# Tuning a minibinder against a DUF4440 protein

The target, a DUF4440 domain-containing protein from Gammaproteobacteria: MHTSLKKKLVELELYLLKADVRVSVQDLDQLIHDDFLEFGGSGISFGKKEVLKQLPREKCPEFSATAFELRHLSCDVAQLVYRATMKKPGEFITRYSLRSSLWRKSQGRWQMIFHQGTPCEPF

The starting binder, 67 residues long: SREELERAFMELARRRLSPEDYEKWLRYFKEYIEYYMDVYRYQGYGEEEAALAASPRAYADAMKQLQ

The predicted pose of the binder on its target:
């Protein structure tokens, strides 16, 4: 397992959590694969079009992410798993979740193709 | 039912807390209920079982916010 790939993908994952990135359709378009799929914690699913439409219109939650592990699934596909906290705008509590993202490399560029957050007990 | 469990814990808190502390507790309690219901549903609990597990935890966690 290459530590440089882990470092790179962790940086990209954290970049997508930044408020200024999440309002930038251009940044989102560059980092999210056209076939992107997300399963949200409430059980809904959505793709890249919905992400590009909705994220710039939403107030960004406060995020933290820790305990990253990289799983190298193929030369072009890697999975990041990690622990996250989220405090939604206007809410009082912090929510905890386990997260999984799949990243795919095409033409020298990594893009997120899948994301899922699973609500979990505080850690 | 979930509603009956929540009301029972709300009544318990109302009797133990000042009106001011109760209003603060209630805001946290409502959010913790939604959160723990999701957690337990993902663990495979049915609706009633999730409510039985979530309500006392939400009560306790909301009480901690007053300290």
């Amino acid at each position: 397992m290459h530590t440089s790939l882990k470092k790179k993908l962790v940086e990209l994952e954290l970049y997508l959590l930044k408020a200024d990135v999440r309002v930038s359709v251009q940044d989102l378009d560059q980092l999210i694969h056209d076939d992107f799929l997300e399963f949200g914690g409430s059980g809904i699913s959505f793709g890249k079009k919905e992400v590009l439409k909705q994220l710039p219109r939403e107030k960004c939650p406060e995020f933290s992410a820790t305990a990253f592990e990289l799983r190298h699934l193929s030369c072009d596909v890697a999975q990041l798993v990690y622990r996250a906290t989220m405090k939604k705008p206007g809410e009082f509590i912090t929510r905890y979740s386990l997260r999984s993202s799949l990243w795919r490399k095409s033409q020298g560029r990594w893009q997120m193709i899948f994301h899922q957050g699973t609500p979990c007990e505080p850690f | 039912s979930r509603e009956e469990l929540e009301r029972a814990f709300m009544e318990l808190a109302r009797r133990r807390l000042s009106p001011e502390d109760y209003e603060k507790w209630l805001r946290y309690f409502k959010e913790y209920i939604e959160y723990y219901m999701d957690v337990y549903r993902y663990q495979g609990y049915g609706e009633e079982e999730a409510a039985l597990a979530a309500s006392p935890r939400a009560y306790a966690d909301a009480m901690k916010q007053l300290q």

The site centered on two stretches of target strand and loop, Gly90 to Tyr96 and Thr118 to Pro122. The first offered the hydrophobic side chains of Phe92 and Ile93, and the second included Pro119, Cys120 and the acidic Glu121. The binder laid helix 2 across both, while helix 3 supplied Arg57.

All structures and effects on binding described here were computed, and none was measured. Each round added mutations to the baseline, meaning the best design up to that point.

## Round 1: R27F/E31S/V39L

R27F/E31S/V39L was predicted to weaken affinity greatly. In the starting binder, Arg27 lay against target Phe92, Glu31 hydrogen-bonded to the backbone of target Phe92 and Ile93, and Val39 rested on target Pro119 and Cys120. The variant could not be placed reliably. Serine may have been too short to reach that backbone, but the three effects could not be separated.

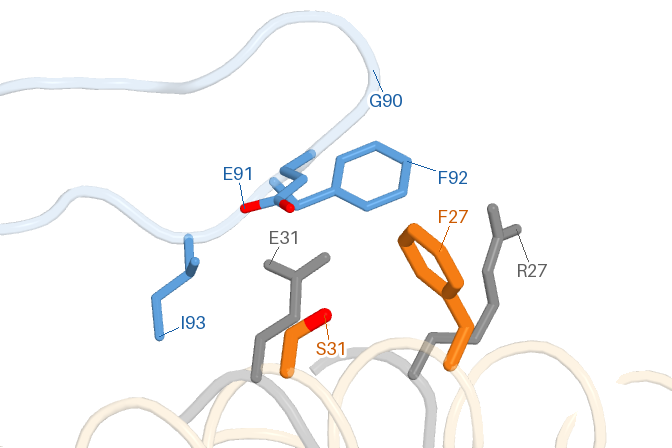
E31S and R27F near target Glu91, Phe92 and Ile93, with old side chains in gray, new ones in orange and target residues in blue. In every panel, a dashed line is a polar contact in that particular model; the description keeps to bonds found in a majority of the models.

## Round 2: Y35V

Next to the baseline, the Y35V variant was predicted to bind far worse. Binder Tyr35, on helix 2, had spanned both halves of the site, touching target Ile93, Arg95 and Pro122 and hydrogen-bonding to the Cys120 backbone. With valine, no dependable binding mode emerged, probably because its short, nonpolar side chain could neither bridge that distance nor form the bond.

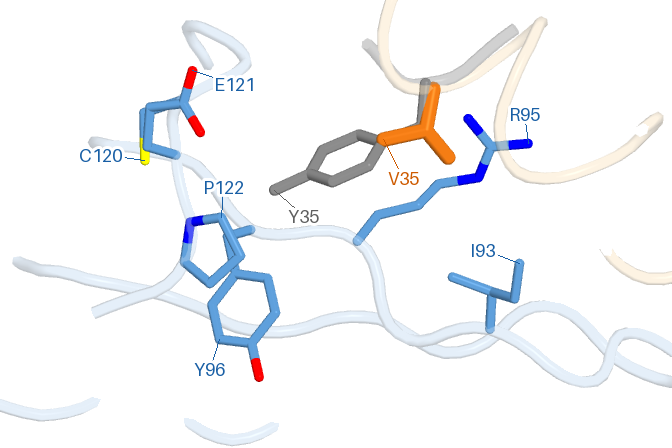
Y35V beside target Ile93, Arg95, Cys120 and Pro122.

## Round 3: K24I/Y40R/S55V

With K24I/Y40R/S55V applied, modelled binding was enhanced, and this variant became the baseline. None of the replaced residues had steadily contacted the target. Binder Ile24 now grazed target Phe92, a reasonable neighbor for a hydrophobic side chain, while Arg40 on helix 2 and Val55 on helix 3 made no lasting contact. Binder Tyr35 also gained a hydrogen bond to the backbone of target Tyr96. The benefit may have been partly indirect, and no single mutation could be credited.

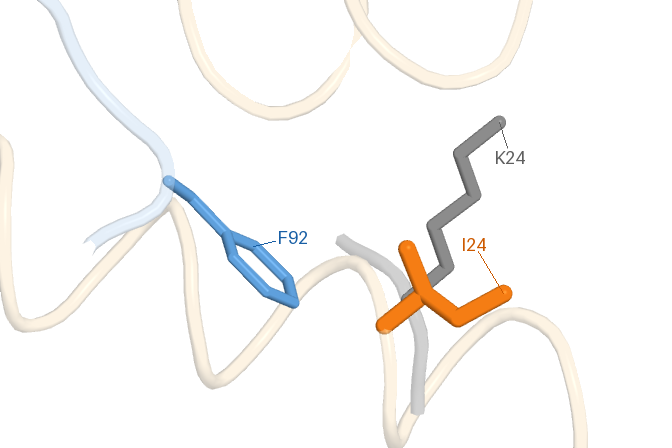
K24I beside target Phe92.

## Round 4: Y35D

Y35D sharply lowered predicted affinity. Binder Tyr35 had nestled among target Ile93, Arg95, Tyr96 and Pro122, and the aspartate variant found no convincing position. An acid might seem a good partner for target Arg95, but aspartate is short and costly to remove from water, so it likely could not stand in for the ring.

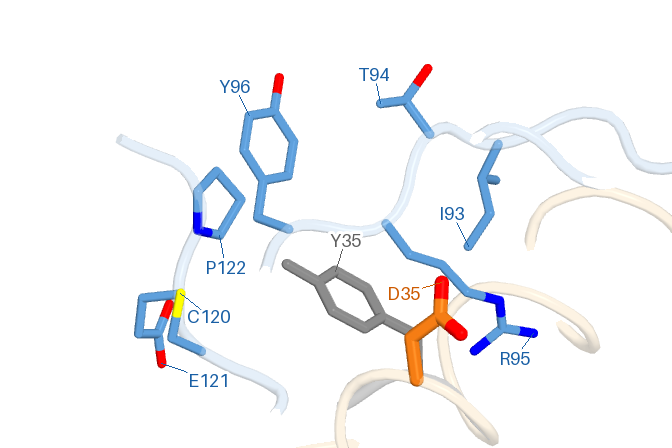
Y35D laid onto the earlier pose, near target Ile93, Arg95, Tyr96 and Cys120.

## Round 5: R27V/E31R/E34D

Compared with the baseline, R27V/E31R/E34D was expected to bind far worse. Binder Arg27 had leaned on target Phe92, and binder Glu34 had only brushed target Arg95. Binder Glu31 sat near the like-charged target Glu91, so a positive residue there could look attractive, yet the variant had no trustworthy pose. Losing the glutamate's backbone hydrogen bonds may have outweighed any relief of repulsion, although the other mutations could also have been responsible.

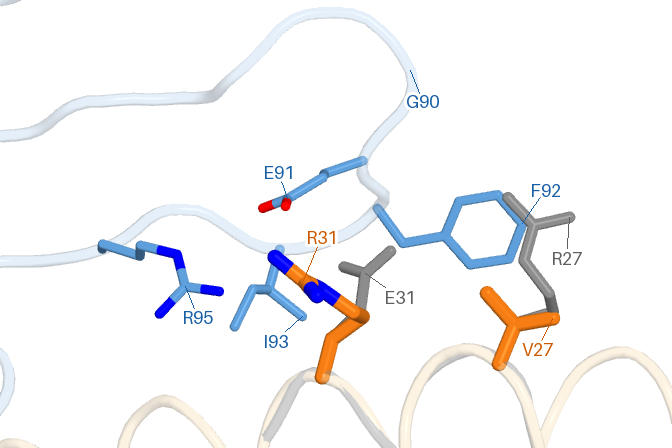
E31R and R27V laid onto the earlier pose, near target Glu91, Phe92 and Ile93.

## Round 6: R27W/E31Y/Y35W

With R27W/E31Y/Y35W in place, computed binding was reduced. These helix 2 positions left the region around target Phe92 and Ile93 for a different surface. Binder Trp27 met target Lys7 and Glu11, and binder Tyr31 hydrogen-bonded to the backbone of that glutamate. Binder Trp35 lay against target Leu14, Lys18 and Phe63, bonding to the Leu14 backbone. The bulky aromatics perhaps fitted the original site poorly, and their new contacts did not compensate.

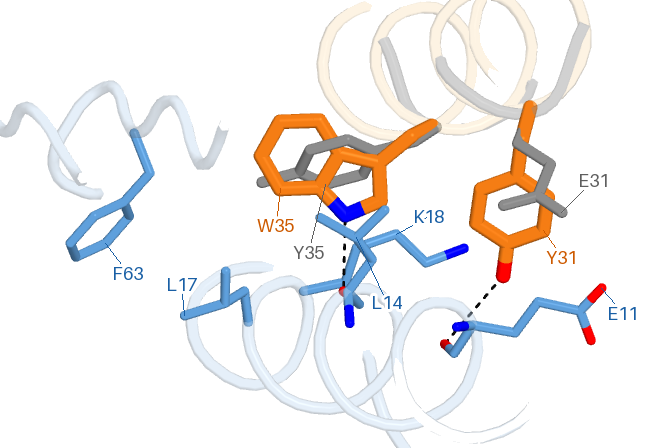
Y35W and E31Y near target Glu11, Leu14, Lys18 and Phe63, with the old binder laid onto the new pose.

## Round 7: Y28F/Y32K/E34D

Y28F/Y32K/E34D caused a large drop in predicted affinity. Binder Tyr28 had covered target Phe92 and Ile93, with binder Tyr32 also against that isoleucine, and the variant's placement was uncertain. Phenylalanine preserves a ring and aspartate preserves a charge, so putting lysine beside a hydrophobic patch was a plausible cause, though it was never tested alone.

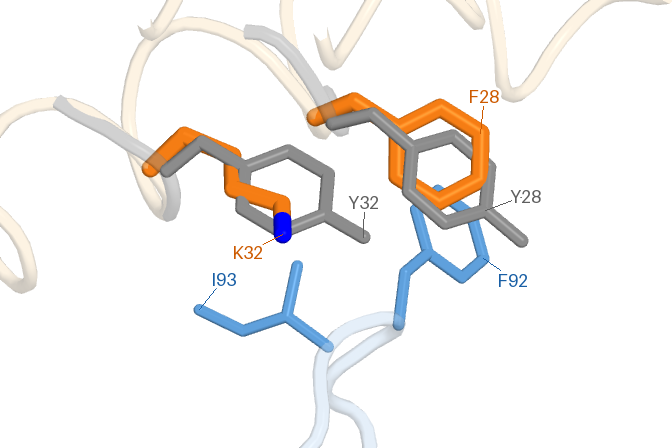
Y28F and Y32K beside target Phe92 and Ile93.

## Round 8: R27E/V39L/R57G

Relative to the baseline, R27E/V39L/R57G bound far worse in the prediction, and no reliable complex formed. Glycine removed the side chain through which binder Arg57 had made a salt bridge with target Glu121, and it also tends to destabilize helices. R27E reversed a charge beside target Phe92, while V39L added bulk against target Pro119, Cys120 and Glu121. Any of these could have contributed.

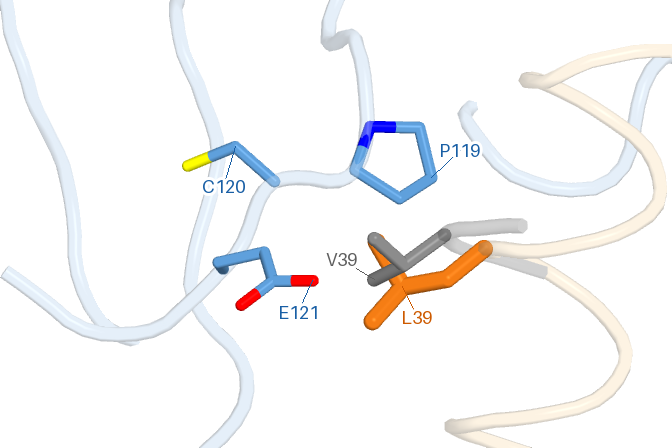
V39L beside target Pro119, Cys120 and Glu121.

## Round 9: I24L/R27K/E31Q

With I24L/R27K/E31Q applied, binding was predicted to be reduced. Binder Leu24 lost the faint contact with target Phe92, but binder Lys27 still lay against that ring. Binder Gln31 retained the hydrogen bonds to the target backbone and removed the like-charge pairing with target Glu91. The contacts therefore did not readily explain the loss.

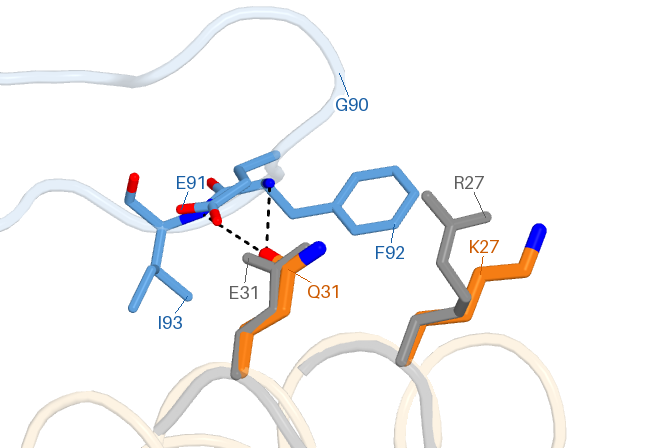
E31Q and R27K near target Glu91, Phe92 and Ile93.

## Round 10: I33V

I33V left predicted affinity about as it was, and the baseline was kept. Although binder position 33 lay on helix 2, neither isoleucine nor valine there made steady contact with the target. Trimming one carbon presumably mattered little to the interface.

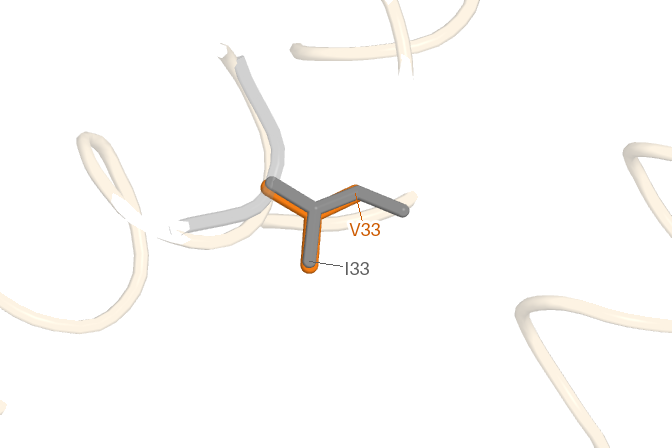
I33V, with no target residue close enough to be drawn.

## Round 11: R27V/Y35V/R57Y

Next to the baseline, R27V/Y35V/R57Y was computed to bind far worse, with no settled pose. It repeated the valine of round 2, which may have been enough to explain the result. It also shortened the binder side chain against target Phe92 and removed the positive charge paired with target Glu121, but the cost of those changes could not be read separately.

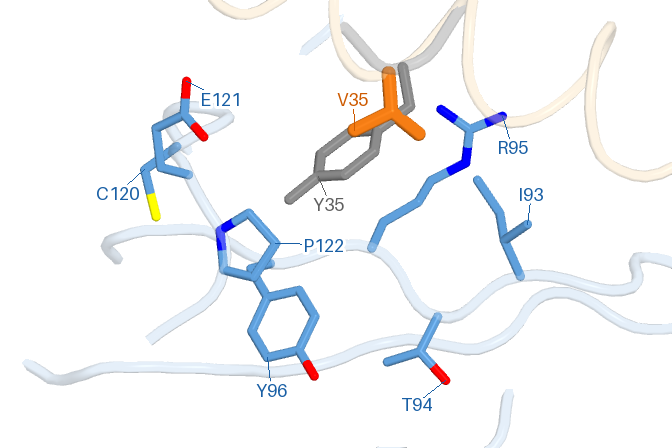
Y35V laid onto the earlier pose, near target Ile93, Arg95, Tyr96 and Pro122.

## Round 12: E31Q/Y35V/Y42F

With E31Q/Y35V/Y42F introduced, expected binding fell steeply, and the binder could not be positioned with confidence. Binder Tyr42 had contacted target Gly41, Thr118 and Pro119 and hydrogen-bonded to the Gly41 backbone. Phenylalanine lacks its hydroxyl, and E31Q neutralized a charge near target Glu91. However, Y35V was again present, so this round said little about either change.

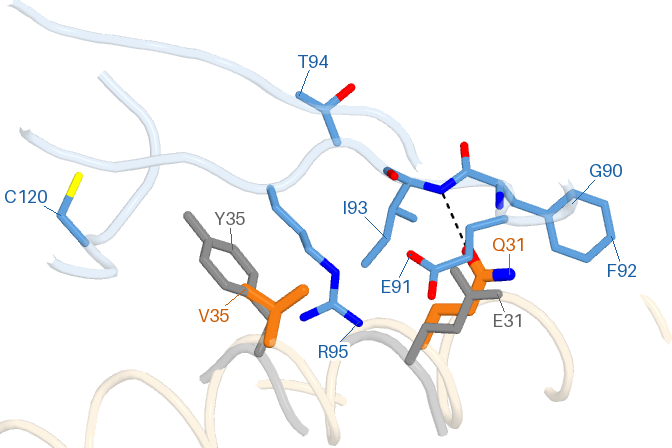
E31Q and Y35V near target Glu91, Phe92, Ile93, Arg95 and Cys120.

## Round 13: Q43R

Q43R was predicted to weaken affinity severely. Binder Gln43, on helix 2, only skimmed target Glu121 in this baseline. Arginine might have offered that acid a salt bridge, but it made the same marginal contact, which left the large loss unexplained. One possibility was interference with binder Arg57, which already paired with that glutamate.

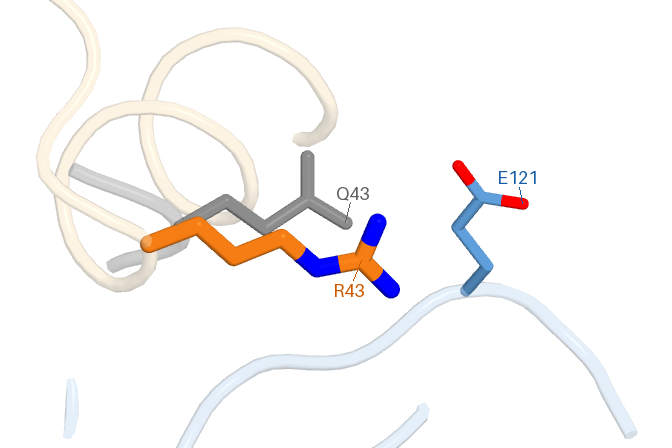
Q43R beside target Glu121.

## Round 14: Y35Q

Against the baseline, the Y35Q variant was modelled as binding far worse, and it had no credible docking position. Binder Tyr35 had hydrogen-bonded to the backbone of target Tyr96 and Cys120. Glutamine can form such bonds too, but it is flexible and lacks a broad ring. Together with valine and aspartate, it suggested that this position needed both aromatic packing and a well-placed polar tip.

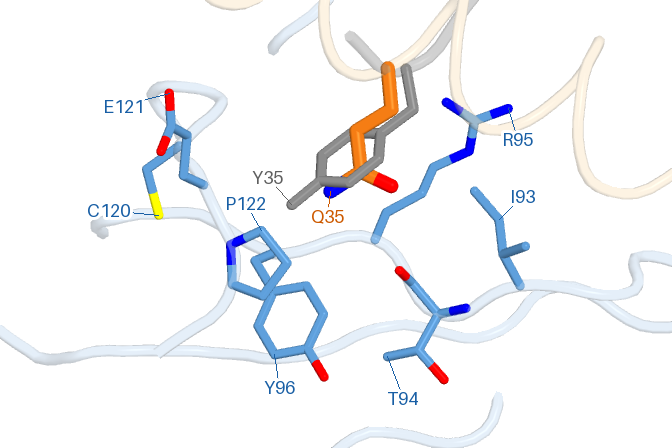
Y35Q beside target Ile93, Arg95, Tyr96, Cys120 and Pro122.

## Round 15: Y42A

With Y42A applied, predicted binding was enhanced, and the mutation joined the baseline. Binder Tyr42, on helix 2, had rested on target Gly41, Thr118 and Pro119. Alanine gave up the hydrogen bond to the Gly41 backbone and only lightly touched the other two residues. Lost contacts did not explain a gain, but the smaller side chain may have let the helix sit more comfortably, and alanine generally favors helical structure.

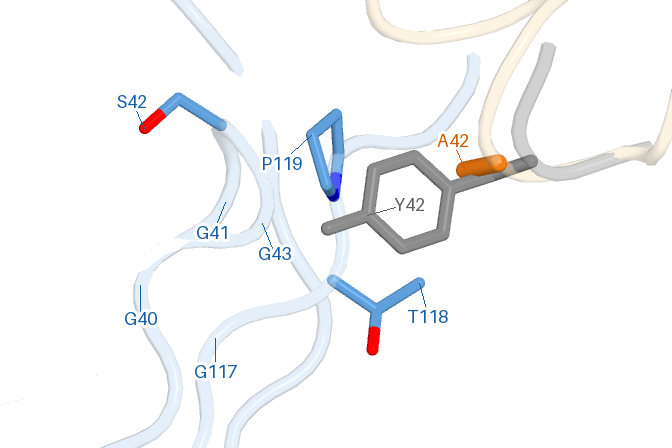
Y42A near target Gly40, Gly41, Thr118 and Pro119.

## Round 16: I24V/E31L/Y35D

I24V/E31L/Y35D greatly weakened computed affinity and left the pose unresolved. I24V shortened a side chain at the edge of target Phe92, and leucine at binder position 31 had no polar group for the backbone of target Phe92 and Ile93. Y35D removed the ring spanning the site and, judging from round 4, could have accounted for the loss alone.

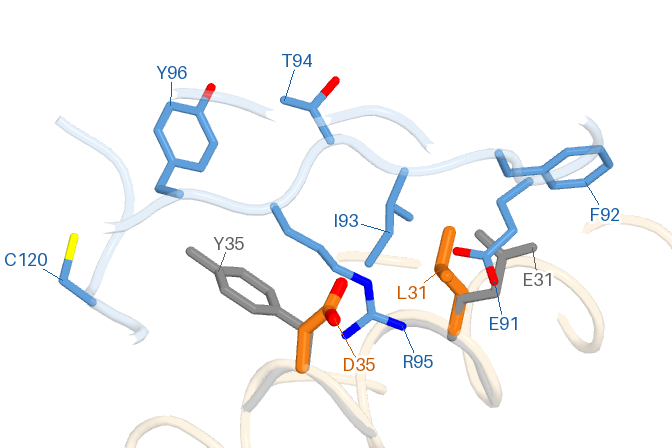
Y35D and E31L laid onto the earlier pose, near target Phe92, Ile93, Arg95 and Cys120.

## Round 17: S1G/Y35S/Q43R

Compared with the baseline, S1G/Y35S/Q43R was predicted to bind far worse, with no dependable arrangement on the target. Binder Ser1, in a terminal loop, had made no steady contact. Serine at binder position 35 kept a hydroxyl but probably could not carry it as far as the backbone of target Cys120. Q43R had already been costly alone, so there were two likely causes.

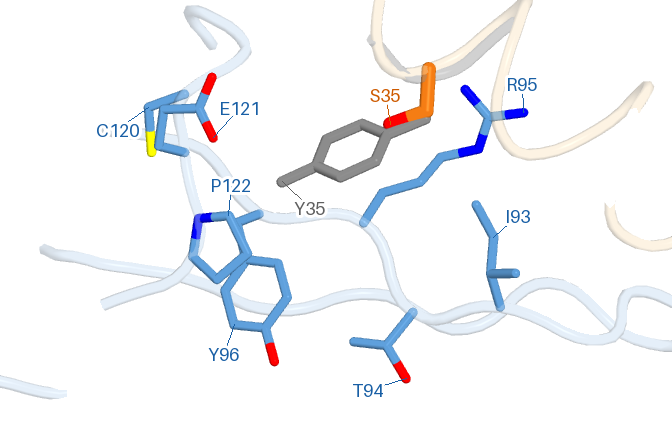
Y35S beside target Ile93, Arg95, Cys120 and Pro122.

## Round 18: V39L

With V39L alone, modelled binding was greatly reduced. Binder Val39 had fitted against target Pro119, Cys120 and Glu121, whereas the leucine variant could not be placed reliably. Both residues are hydrophobic, so the likely problem was shape, with the longer leucine crowding a close fit. This mutation may also have contributed to the losses in rounds 1 and 8.

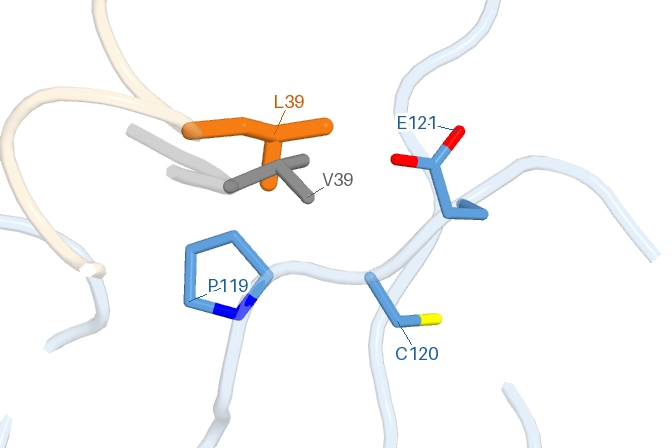
V39L near target Pro119, Cys120 and Glu121.

## Round 19: S1G/I33V/Y36F

S1G/I33V/Y36F improved predicted affinity, and all three mutations were kept. Binder Gly1 and Val33 had no lasting target contact, while Phe36 on helix 2 grazed target Glu121 and Pro122 just as tyrosine had. The contacts at these positions offered no clear explanation. I33V had been roughly neutral earlier, and shedding a hydroxyl at the interface edge might have helped, but Y36F was never isolated.

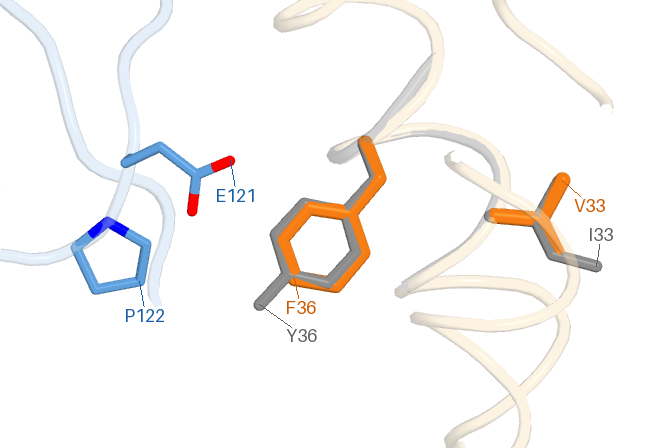
Y36F and I33V, with target Glu121 and Pro122.

## The final design

The round 19 variant was the best overall and was predicted to bind far better than the starting design. It carried S1G/K24I/I33V/Y36F/Y40R/Y42A/S55V.

Its sequence: GREELERAFMELARRRLSPEDYEIWLRYFKEYVEYFMDVRRAQGYGEEEAALAAVPRAYADAMKQLQ

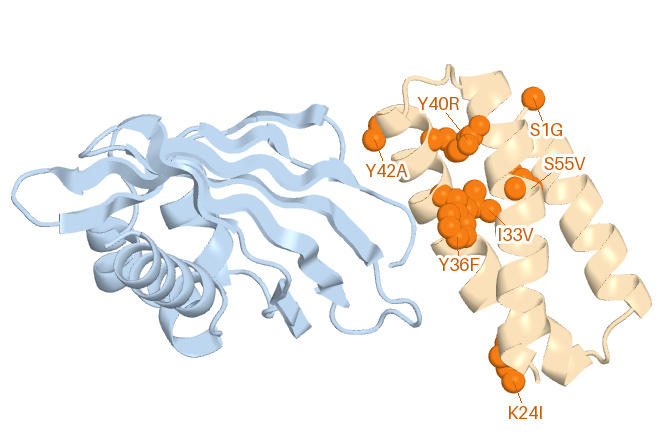
The final complex, with the target in pale blue, the binder in pale orange and side chains that differ from the start as orange spheres.

## What this target wants from a binder

The predictions favored preserving the central face of helix 2. The clearest preferences were tyrosine at binder position 35, bridging the site and bonding to the backbone of target Tyr96 and Cys120, and a compact valine at binder position 39, against target Pro119 to Glu121.

Support for the other contacts was less direct, since they were changed only in combination or, for binder Asp38 against target Pro119, never. Binder Arg27, Tyr28 and Tyr32 covered the target's Phe92 and Ile93 patch with long or aromatic side chains. Binder Glu31 bonded to the backbone there despite a nearby like charge, and binder Arg57 supplied a positive partner for target Glu121.

The predictions disfavored smaller or nonaromatic residues at binder position 35, leucine at 39, arginine at 43, and bulkier aromatics placed together at 27, 31 and 35. They favored alanine at 42 and combinations of mutations at or beyond the rim of the interface, with the central side chains left intact.